Side-chain changes in a minibinder against 6-carboxy-5,6,7,8-tetrahydropterin synthase

This site on 6-carboxy-5,6,7,8-tetrahydropterin synthase poses a problem of mixed chemistry. Alanines and leucines lie among histidines and charged residues, mostly on strands and loops, so a binder has to cover nonpolar surface without stranding the polar groups beside it. The structures and binding effects described here are predictions, and none of the binders was made or assayed.

Target sequence: MRARVTRCFSFEAAHHLPWHPGRCRRLHGHHYRLEVTVEGPLGDHGVVMDFDDLSTVVEREVVEPWDHQLLNDLIENPTAELLAQEAWKRLEAAGLNVVGLRLWETPDSAVELTPG

Starting 78-residue binder: RRLRVLRREGSRIEVEYRGRLYSLFALRYEGDLTIFVRSDALRVRPGELATVEMDAPEGQVRITERQAEEAVEEFLRQ

Structure prediction before any mutation:
């Protein structure tokens, strides 16, 4: 039996999208929410992955490097979609079996990535 | 009653002002110090940060308590 486990994170950052015709062209900031889902077999004692270990990896690889930053310094064209894609890549490179990732730019606006 | 600093980490500062909580951080952008403010006390689009631009001495990397208070007060006047 396999299971999926999910943890949620938040960070605050700024970006600008110079190609955008509206307010997004100017520097502005968001409170982002990030949801990461990993999948694996139920291990001994019925655990896929320790939630603290999952949090440690996501905090180290994504949240801490992006928090309080101008995202344009880290990622070319930092749209919500491309931020989500970069987060996925970093978490996979760190060894997580990511099967879902959702990034909210606002409480009502999110990008969701799936493997296929 | 004046702004009270609750926590500071790098350019981030968490404060209480008149019974409400605010989280602020600052970036230098095009010569200005741009301060971003989050609080449920501010009237902004949900999930967006309020923004205040200030002149600051060259090389300043952390907002002062006075700047934090001014940023909060400026946005509350809007």
């Amino acid at each position: 039996m396999r299971a999926r486990v999910t943890r949620c994170f938040s960070f605050e950052a700024a970006h600008h999208l110079p190609w955008h015709p509206g307010r997004c062209r100017r520097l502005h900031g968001h409170h982002y929410r990030l949801e990461v889902t990993v999948e694996g077999p139920l291990g001994d004692h019925g655990v896929v992955m320790d939630f603290d270990d999952l949090s440690t990896v996501v905090e180290r690889e994504v949240v801490e490097p992006w928090d309080h930053q101008l995202l344009n310094d880290l990622i070319e064209n930092p749209t919500a979609e491309l931020l989500a894609q970069e987060a996925w890549k970093r978490l996979e490179a760190a060894g997580l079996n990511v099967v879902g990732l959702r990034l909210w730019e606002t409480p009502d606006s999110a990008v969701e990535l799936t493997p296929g | 009653r004046r702004l009270r600093v609750l926590r500071r980490e790098g350019s981030r500062i968490e404060v209480e002002y008149r019974g409400r909580l605010y989280s602020l951080f600052a970036l230098r952008y095009e010569g200005d110090l741009t301060i971003f403010v989050r609080s449920d006390a501010l009237r902004v689009r949900p999930g967006e940060l309020a923004t205040v631009e200030m002149d600051a001495p060259e090389g300043q990397v952390r907002i002062t308590e006075r700047q934090a208070e001014e940023a909060v007060e400026e946005f509350l006047r809007q």

Each candidate was built on the running best and compared with it. The first carried L27I, on the binder's third strand, where leucine lay against target Gln69 and Leu70. Its rank was essentially unchanged, and leucine stayed. Isoleucine reached the same partners, suggesting that this spot accepts either shape of aliphatic side chain.

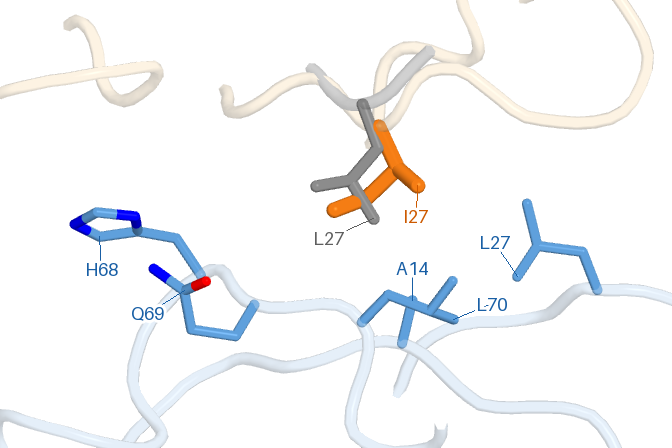
L27I near target Gln69 and Leu70, with the old side chain in gray, the new one in orange and target residues in blue. Only one of the repeated predictions is pictured each time, with dashes for its possible hydrogen bonds; the discussion ignores those that don't recur across predictions.

F25L altered a phenylalanine on the same strand that covered target Glu12, Ala13 and His68. The candidate ranked lower. It could not be placed reliably on the target, but leucine may simply cover this patch less well than a flat ring.

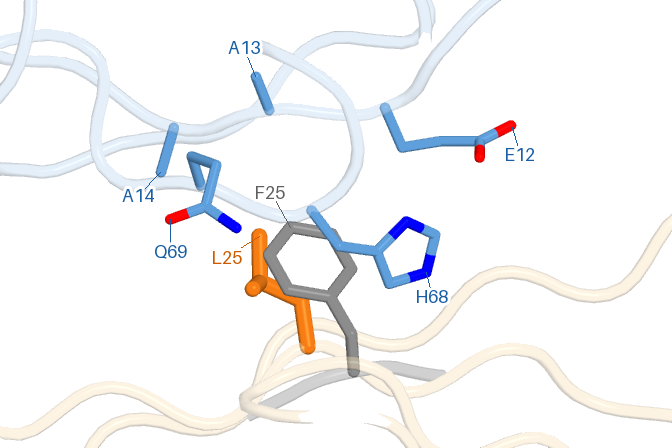
F25L beside target Glu12, Ala13 and His68.

The next candidate combined R12H, F25I, R45E and L49V. Besides Phe25, these replaced the binder's second-strand Arg12, which bonded to target Asp67 and His68, and its loop residues Arg45, next to target Arg23, and Leu49, against target Gly29 and His30. Together they were predicted to impair binding. No dependable pose emerged, and any benefit from reversing the charge near Arg23 could not be separated from the other changes.

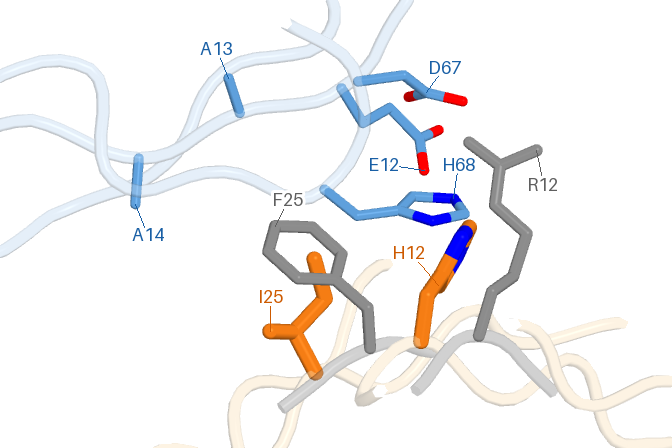
F25I and R12H laid onto the earlier design's pose, near target Glu12, Ala13, Asp67 and His68.

R12N, F25R, R45A and E48Y changed three of those positions again, along with the binder's loop residue Glu48, which grazed target Arg23, Gly29 and His30. This set ranked worse. Its contacts were uncertain, though putting a charge in place of the Phe25 ring is one plausible cost.

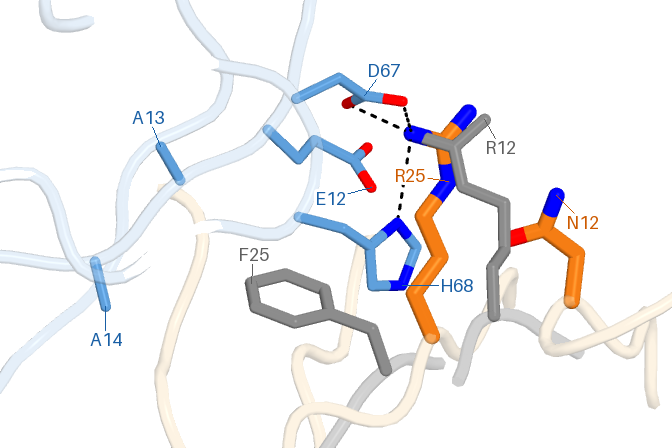
F25R and R12N with target Glu12, Ala13, Asp67 and His68.

L49Q replaced only the loop leucine, which rested on target Gly29 and His30 and shared a backbone hydrogen bond with Gly29. The mutation was predicted to diminish binding. No reliable geometry was obtained, but glutamine offers the same backbone groups, which points to the loss of nonpolar packing.

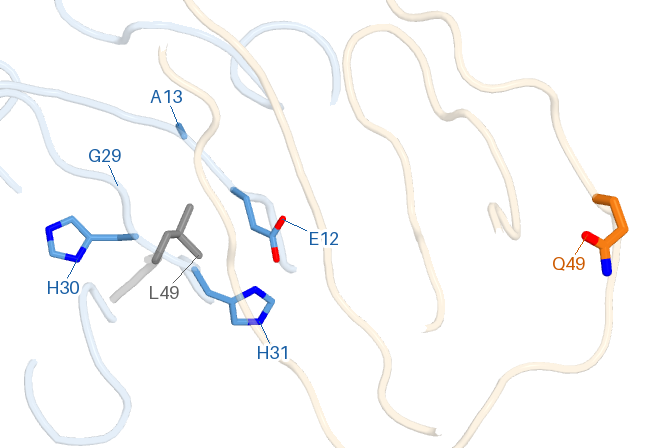
L49Q laid onto the earlier design's pose, beside target Gly29, His30 and His31.

R12A shortened the second-strand arginine, which formed a salt bridge with target Asp67 and both leaned on and hydrogen-bonded to His68. The candidate ranked higher and became the running best. Alanine kept only the packing against His68, so the contacts alone do not explain the gain. Perhaps the polar bonds had not repaid the cost of ordering and partly desolvating a long, charged side chain.

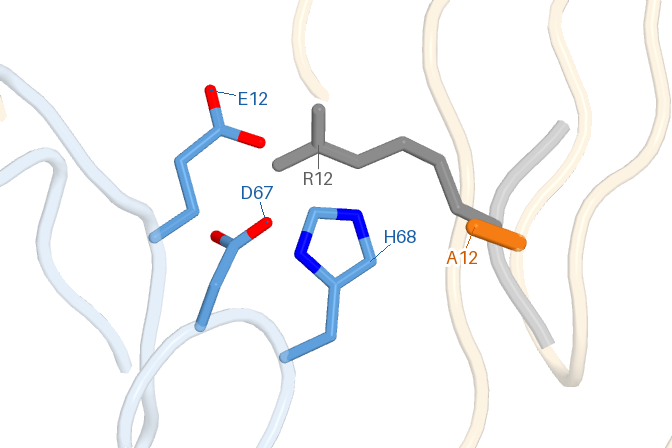
R12A near target Asp67 and His68.

On that background came A12Y, F36L, P46M and G47M. Binder Ala12 touched target His68, and Phe36, on the fourth strand, spanned target Ala14, Leu27, His28 and Gly29. In the binder's loop, Pro46 met target Pro107 and Gly47 made a backbone hydrogen bond with target His31. The combination ranked lower. Leu36 reached only Ala14 and Met46 had no lasting partner. Those losses may have outweighed the broader reach of Met47, which kept the backbone bond and lay against target His31, Arg33, Thr106 and Pro107.

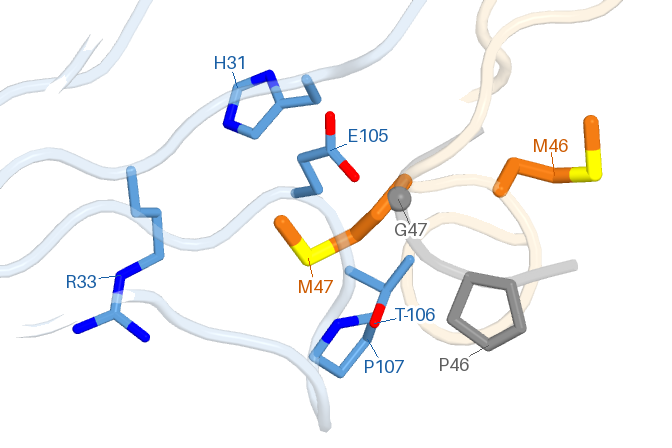
G47M and P46M with target His31, Arg33, Thr106 and Pro107.

S11N changed a binder loop serine that had no consistent contact with the target. Predicted binding stayed about level, and the mutation was not kept. Asn11 hydrogen-bonded to the backbone of target His68. Elsewhere, binder Gly47 traded its bond to target His31 for one to His30, and binder Pro46 left target Pro107, so gains and losses may have cancelled.

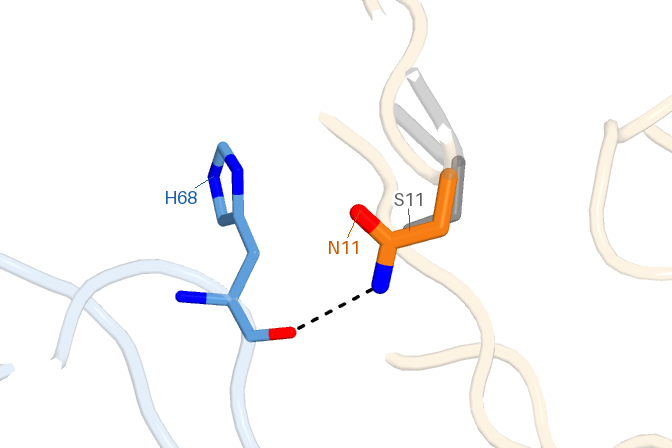
S11N beside target His68.

F25E put a carboxylate where the binder's ring had covered target Glu12, Ala13 and His68. It ranked far worse. No trustworthy pose was found, but the mutation probably both removed packing and brought a negative charge toward Glu12.

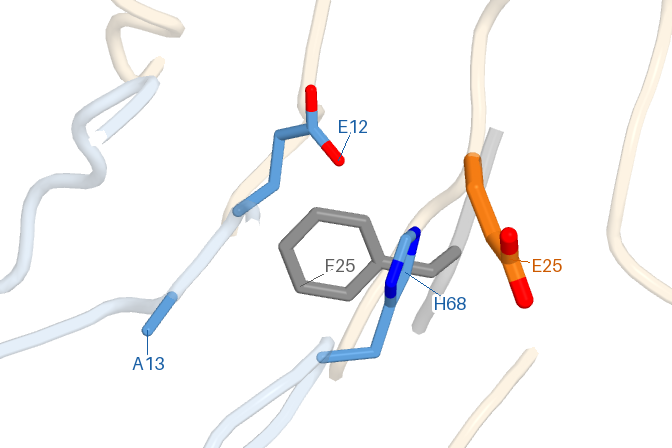
F25E near target Glu12, Ala13 and His68.

Another candidate carried F25W, L27F, R45P and L49E. It enlarged the third-strand residues facing target Ala13, His68, Gln69 and Leu70, removed the arginine near target Arg23, and charged the position where leucine now touched target Glu12, Gly29 and His30. These mutations were predicted to impair binding severely. With the pose unresolved, crowding on the strand and repulsion between binder Glu49 and target Glu12 are only possibilities.

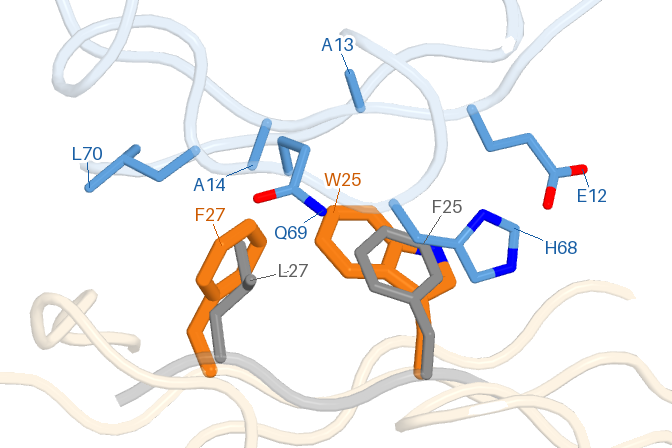
F25W and L27F laid onto the earlier design's pose, with target Ala13, His68, Gln69 and Leu70.

L27Y, R38I, P46L and G47N came next. Binder Arg38, on the fourth strand, formed a salt bridge with target Glu12 and lay along His31, while the other three residues met target Gln69 and Leu70, Pro107, and His31, respectively. The candidate ranked much lower. Its placement was unclear, and losing the salt bridge was just one of several possible causes.

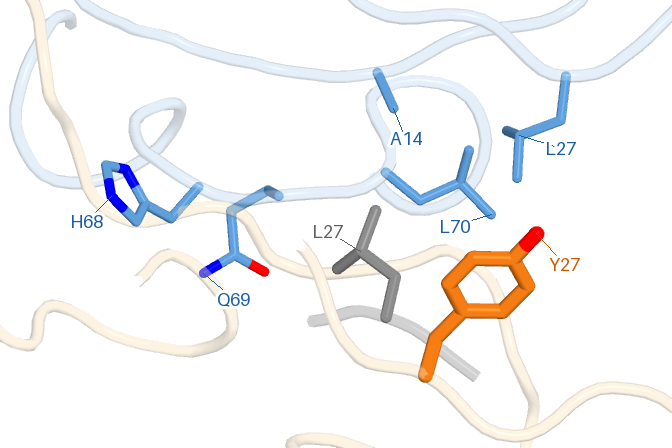
L27Y laid onto the earlier design's pose, near target Gln69 and Leu70.

S11N then reappeared with D32K on the fourth strand, T51L on the fifth and F75A in the helix. None of the four original residues was in regular contact with the target. This candidate was predicted to boost binding greatly, and all four mutations joined R12A in the running best. Asn11 again bonded to the backbone of target His68. Binder Leu51 settled against target Leu27 as binder Thr34 left it, and binder Tyr29 picked up target Leu70. Since S11N alone had been neutral, the new leucine pairing is an appealing explanation, but it was not isolated, and Lys32 and Ala75 could have acted without touching the target.

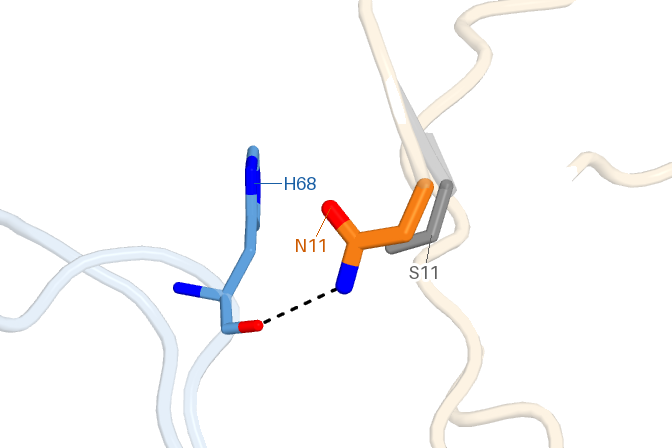
S11N with target His68.

F25Y, L27V, P46V and L49G altered the third-strand pair facing target His68, Gln69 and Leu70, the proline on target Pro107, and the leucine on target Glu12, Gly29 and His30. The result ranked far below the running best. Tyr25 and Val27 kept their partners, but the binder shifted, Val46 only brushed Pro107, Gly49 lost hold of the target, and binder Tyr29 left Leu70. A poorer grip by the loop would agree with L49Q, although any of the four could have contributed.

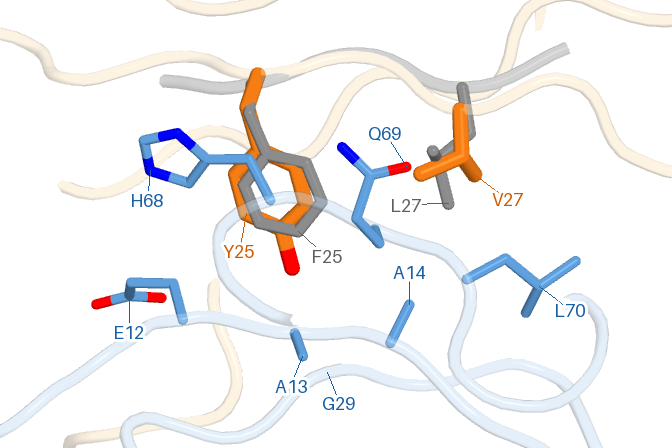
F25Y and L27V with target Glu12, Ala13, His68, Gln69 and Leu70.

V61E placed a charge at a binder loop position that did not engage the target. It made no appreciable difference to the ranking and was left out. Glutamate found no partner either, which probably explains the indifference.

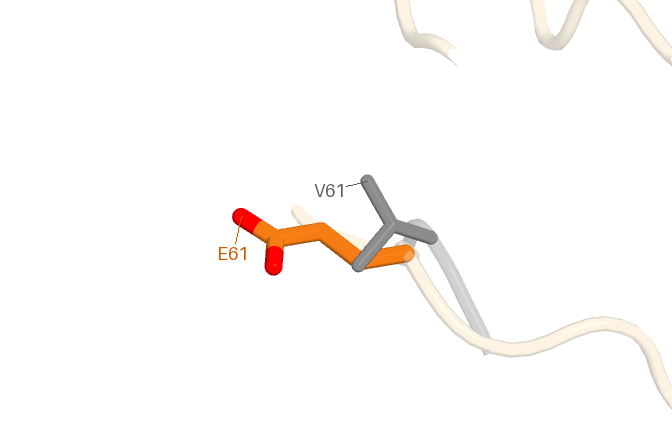
V61E, with no target residue near enough to be drawn.

L27A, Y29F, F36W and L51F were applied together. Binder Leu27 had rested on target Gln69 and Leu70, while binder Tyr29, Phe36 and Leu51 all touched the target's own Leu27. The set was predicted to diminish binding sharply. Ala27 scarcely reached Leu70, and Trp36, despite its size, lost target His28 and Gly29. Both new phenylalanines still met target Leu27, so the mutations at 27 and 36 are the likelier causes.

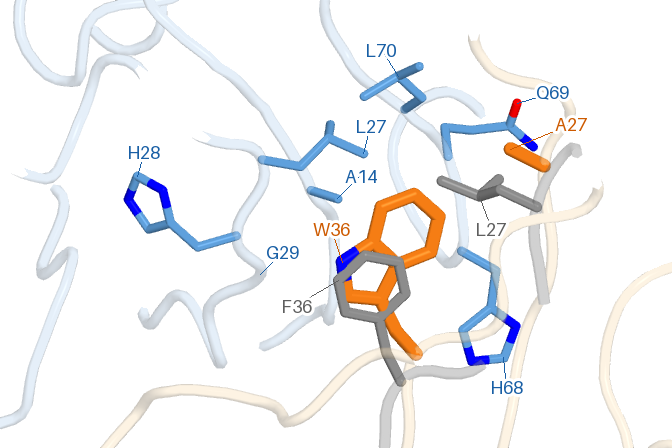
F36W and L27A with target Ala14, Leu27, His28, Gly29 and Leu70.

G47I added a branched side chain to the loop glycine whose backbone paired with that of target His31. This candidate ranked worse. The hydrogen bond disappeared, Ile47 only skimmed target Thr106 and Pro107, and binder Pro46 came off Pro107. Methionine had preserved the bond, so the trouble may lie in branching close to the backbone.

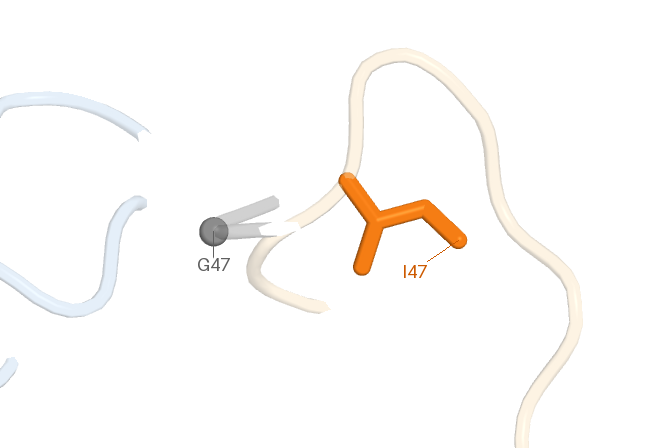
G47I, with the old binder laid onto the new pose and no target residue near enough to be drawn.

A12G removed the second-strand methyl group that touched target His68. The ranking hardly moved, and alanine was retained. Glycine made only glancing contact with His68, suggesting that R12A had helped more by removing arginine than by supplying a methyl.

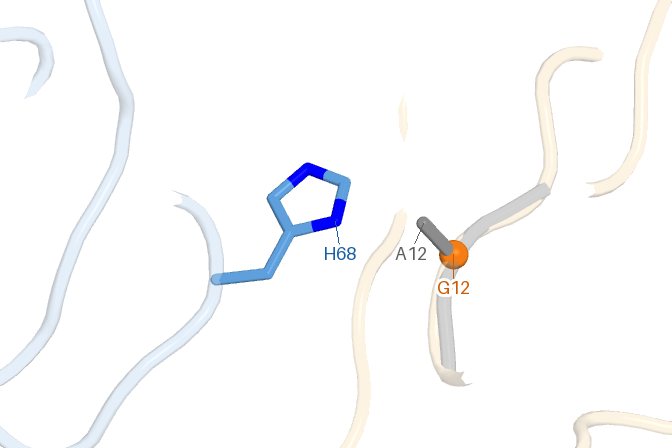
A12G beside target His68.

The best design overall carried S11N, R12A, D32K, T51L and F75A. It ranked far better than the start, and its interface was modelled with confidence.

Its sequence: RRLRVLRREGNAIEVEYRGRLYSLFALRYEGKLTIFVRSDALRVRPGELALVEMDAPEGQVRITERQAEEAVEEALRQ

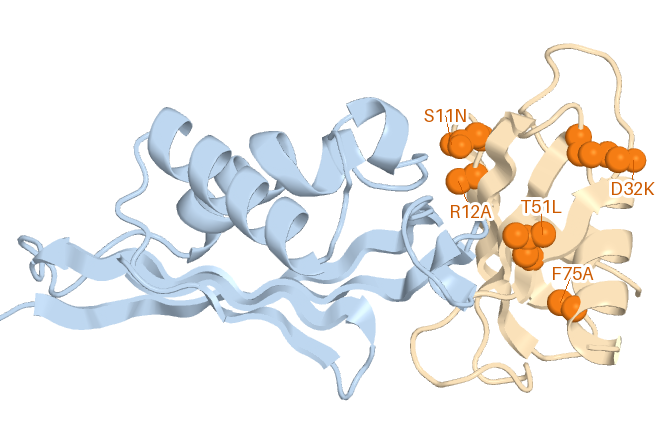
The whole final complex, with the target in pale blue, the binder in pale orange and side chains that differ from the start as orange spheres.

The predictions favor a binder that lays a largely nonpolar sheet face on this site. Binder position 25 prefers phenylalanine over target Glu12, Ala13 and His68, and position 27 takes leucine or isoleucine against target Gln69 and Leu70. Binder Tyr29, Phe36 and Leu51 gather around target Leu27, although the evidence for these three comes only from combined mutations. In the binder's loop, glycine at 47 and leucine at 49 are favored, their backbones pairing with target His31 and Gly29, while Pro46 sits on target Pro107. Position 12 does best small, as alanine or glycine. The best model also has salt bridges from binder Arg38 to target Glu12 and from binder Glu48 to target Arg23, neither examined alone.

The predictions disfavor an aliphatic or, especially, an acidic residue at binder position 25, a polar one at 49, branching near the backbone at 47, and arginine at 12, even though it can form a salt bridge there.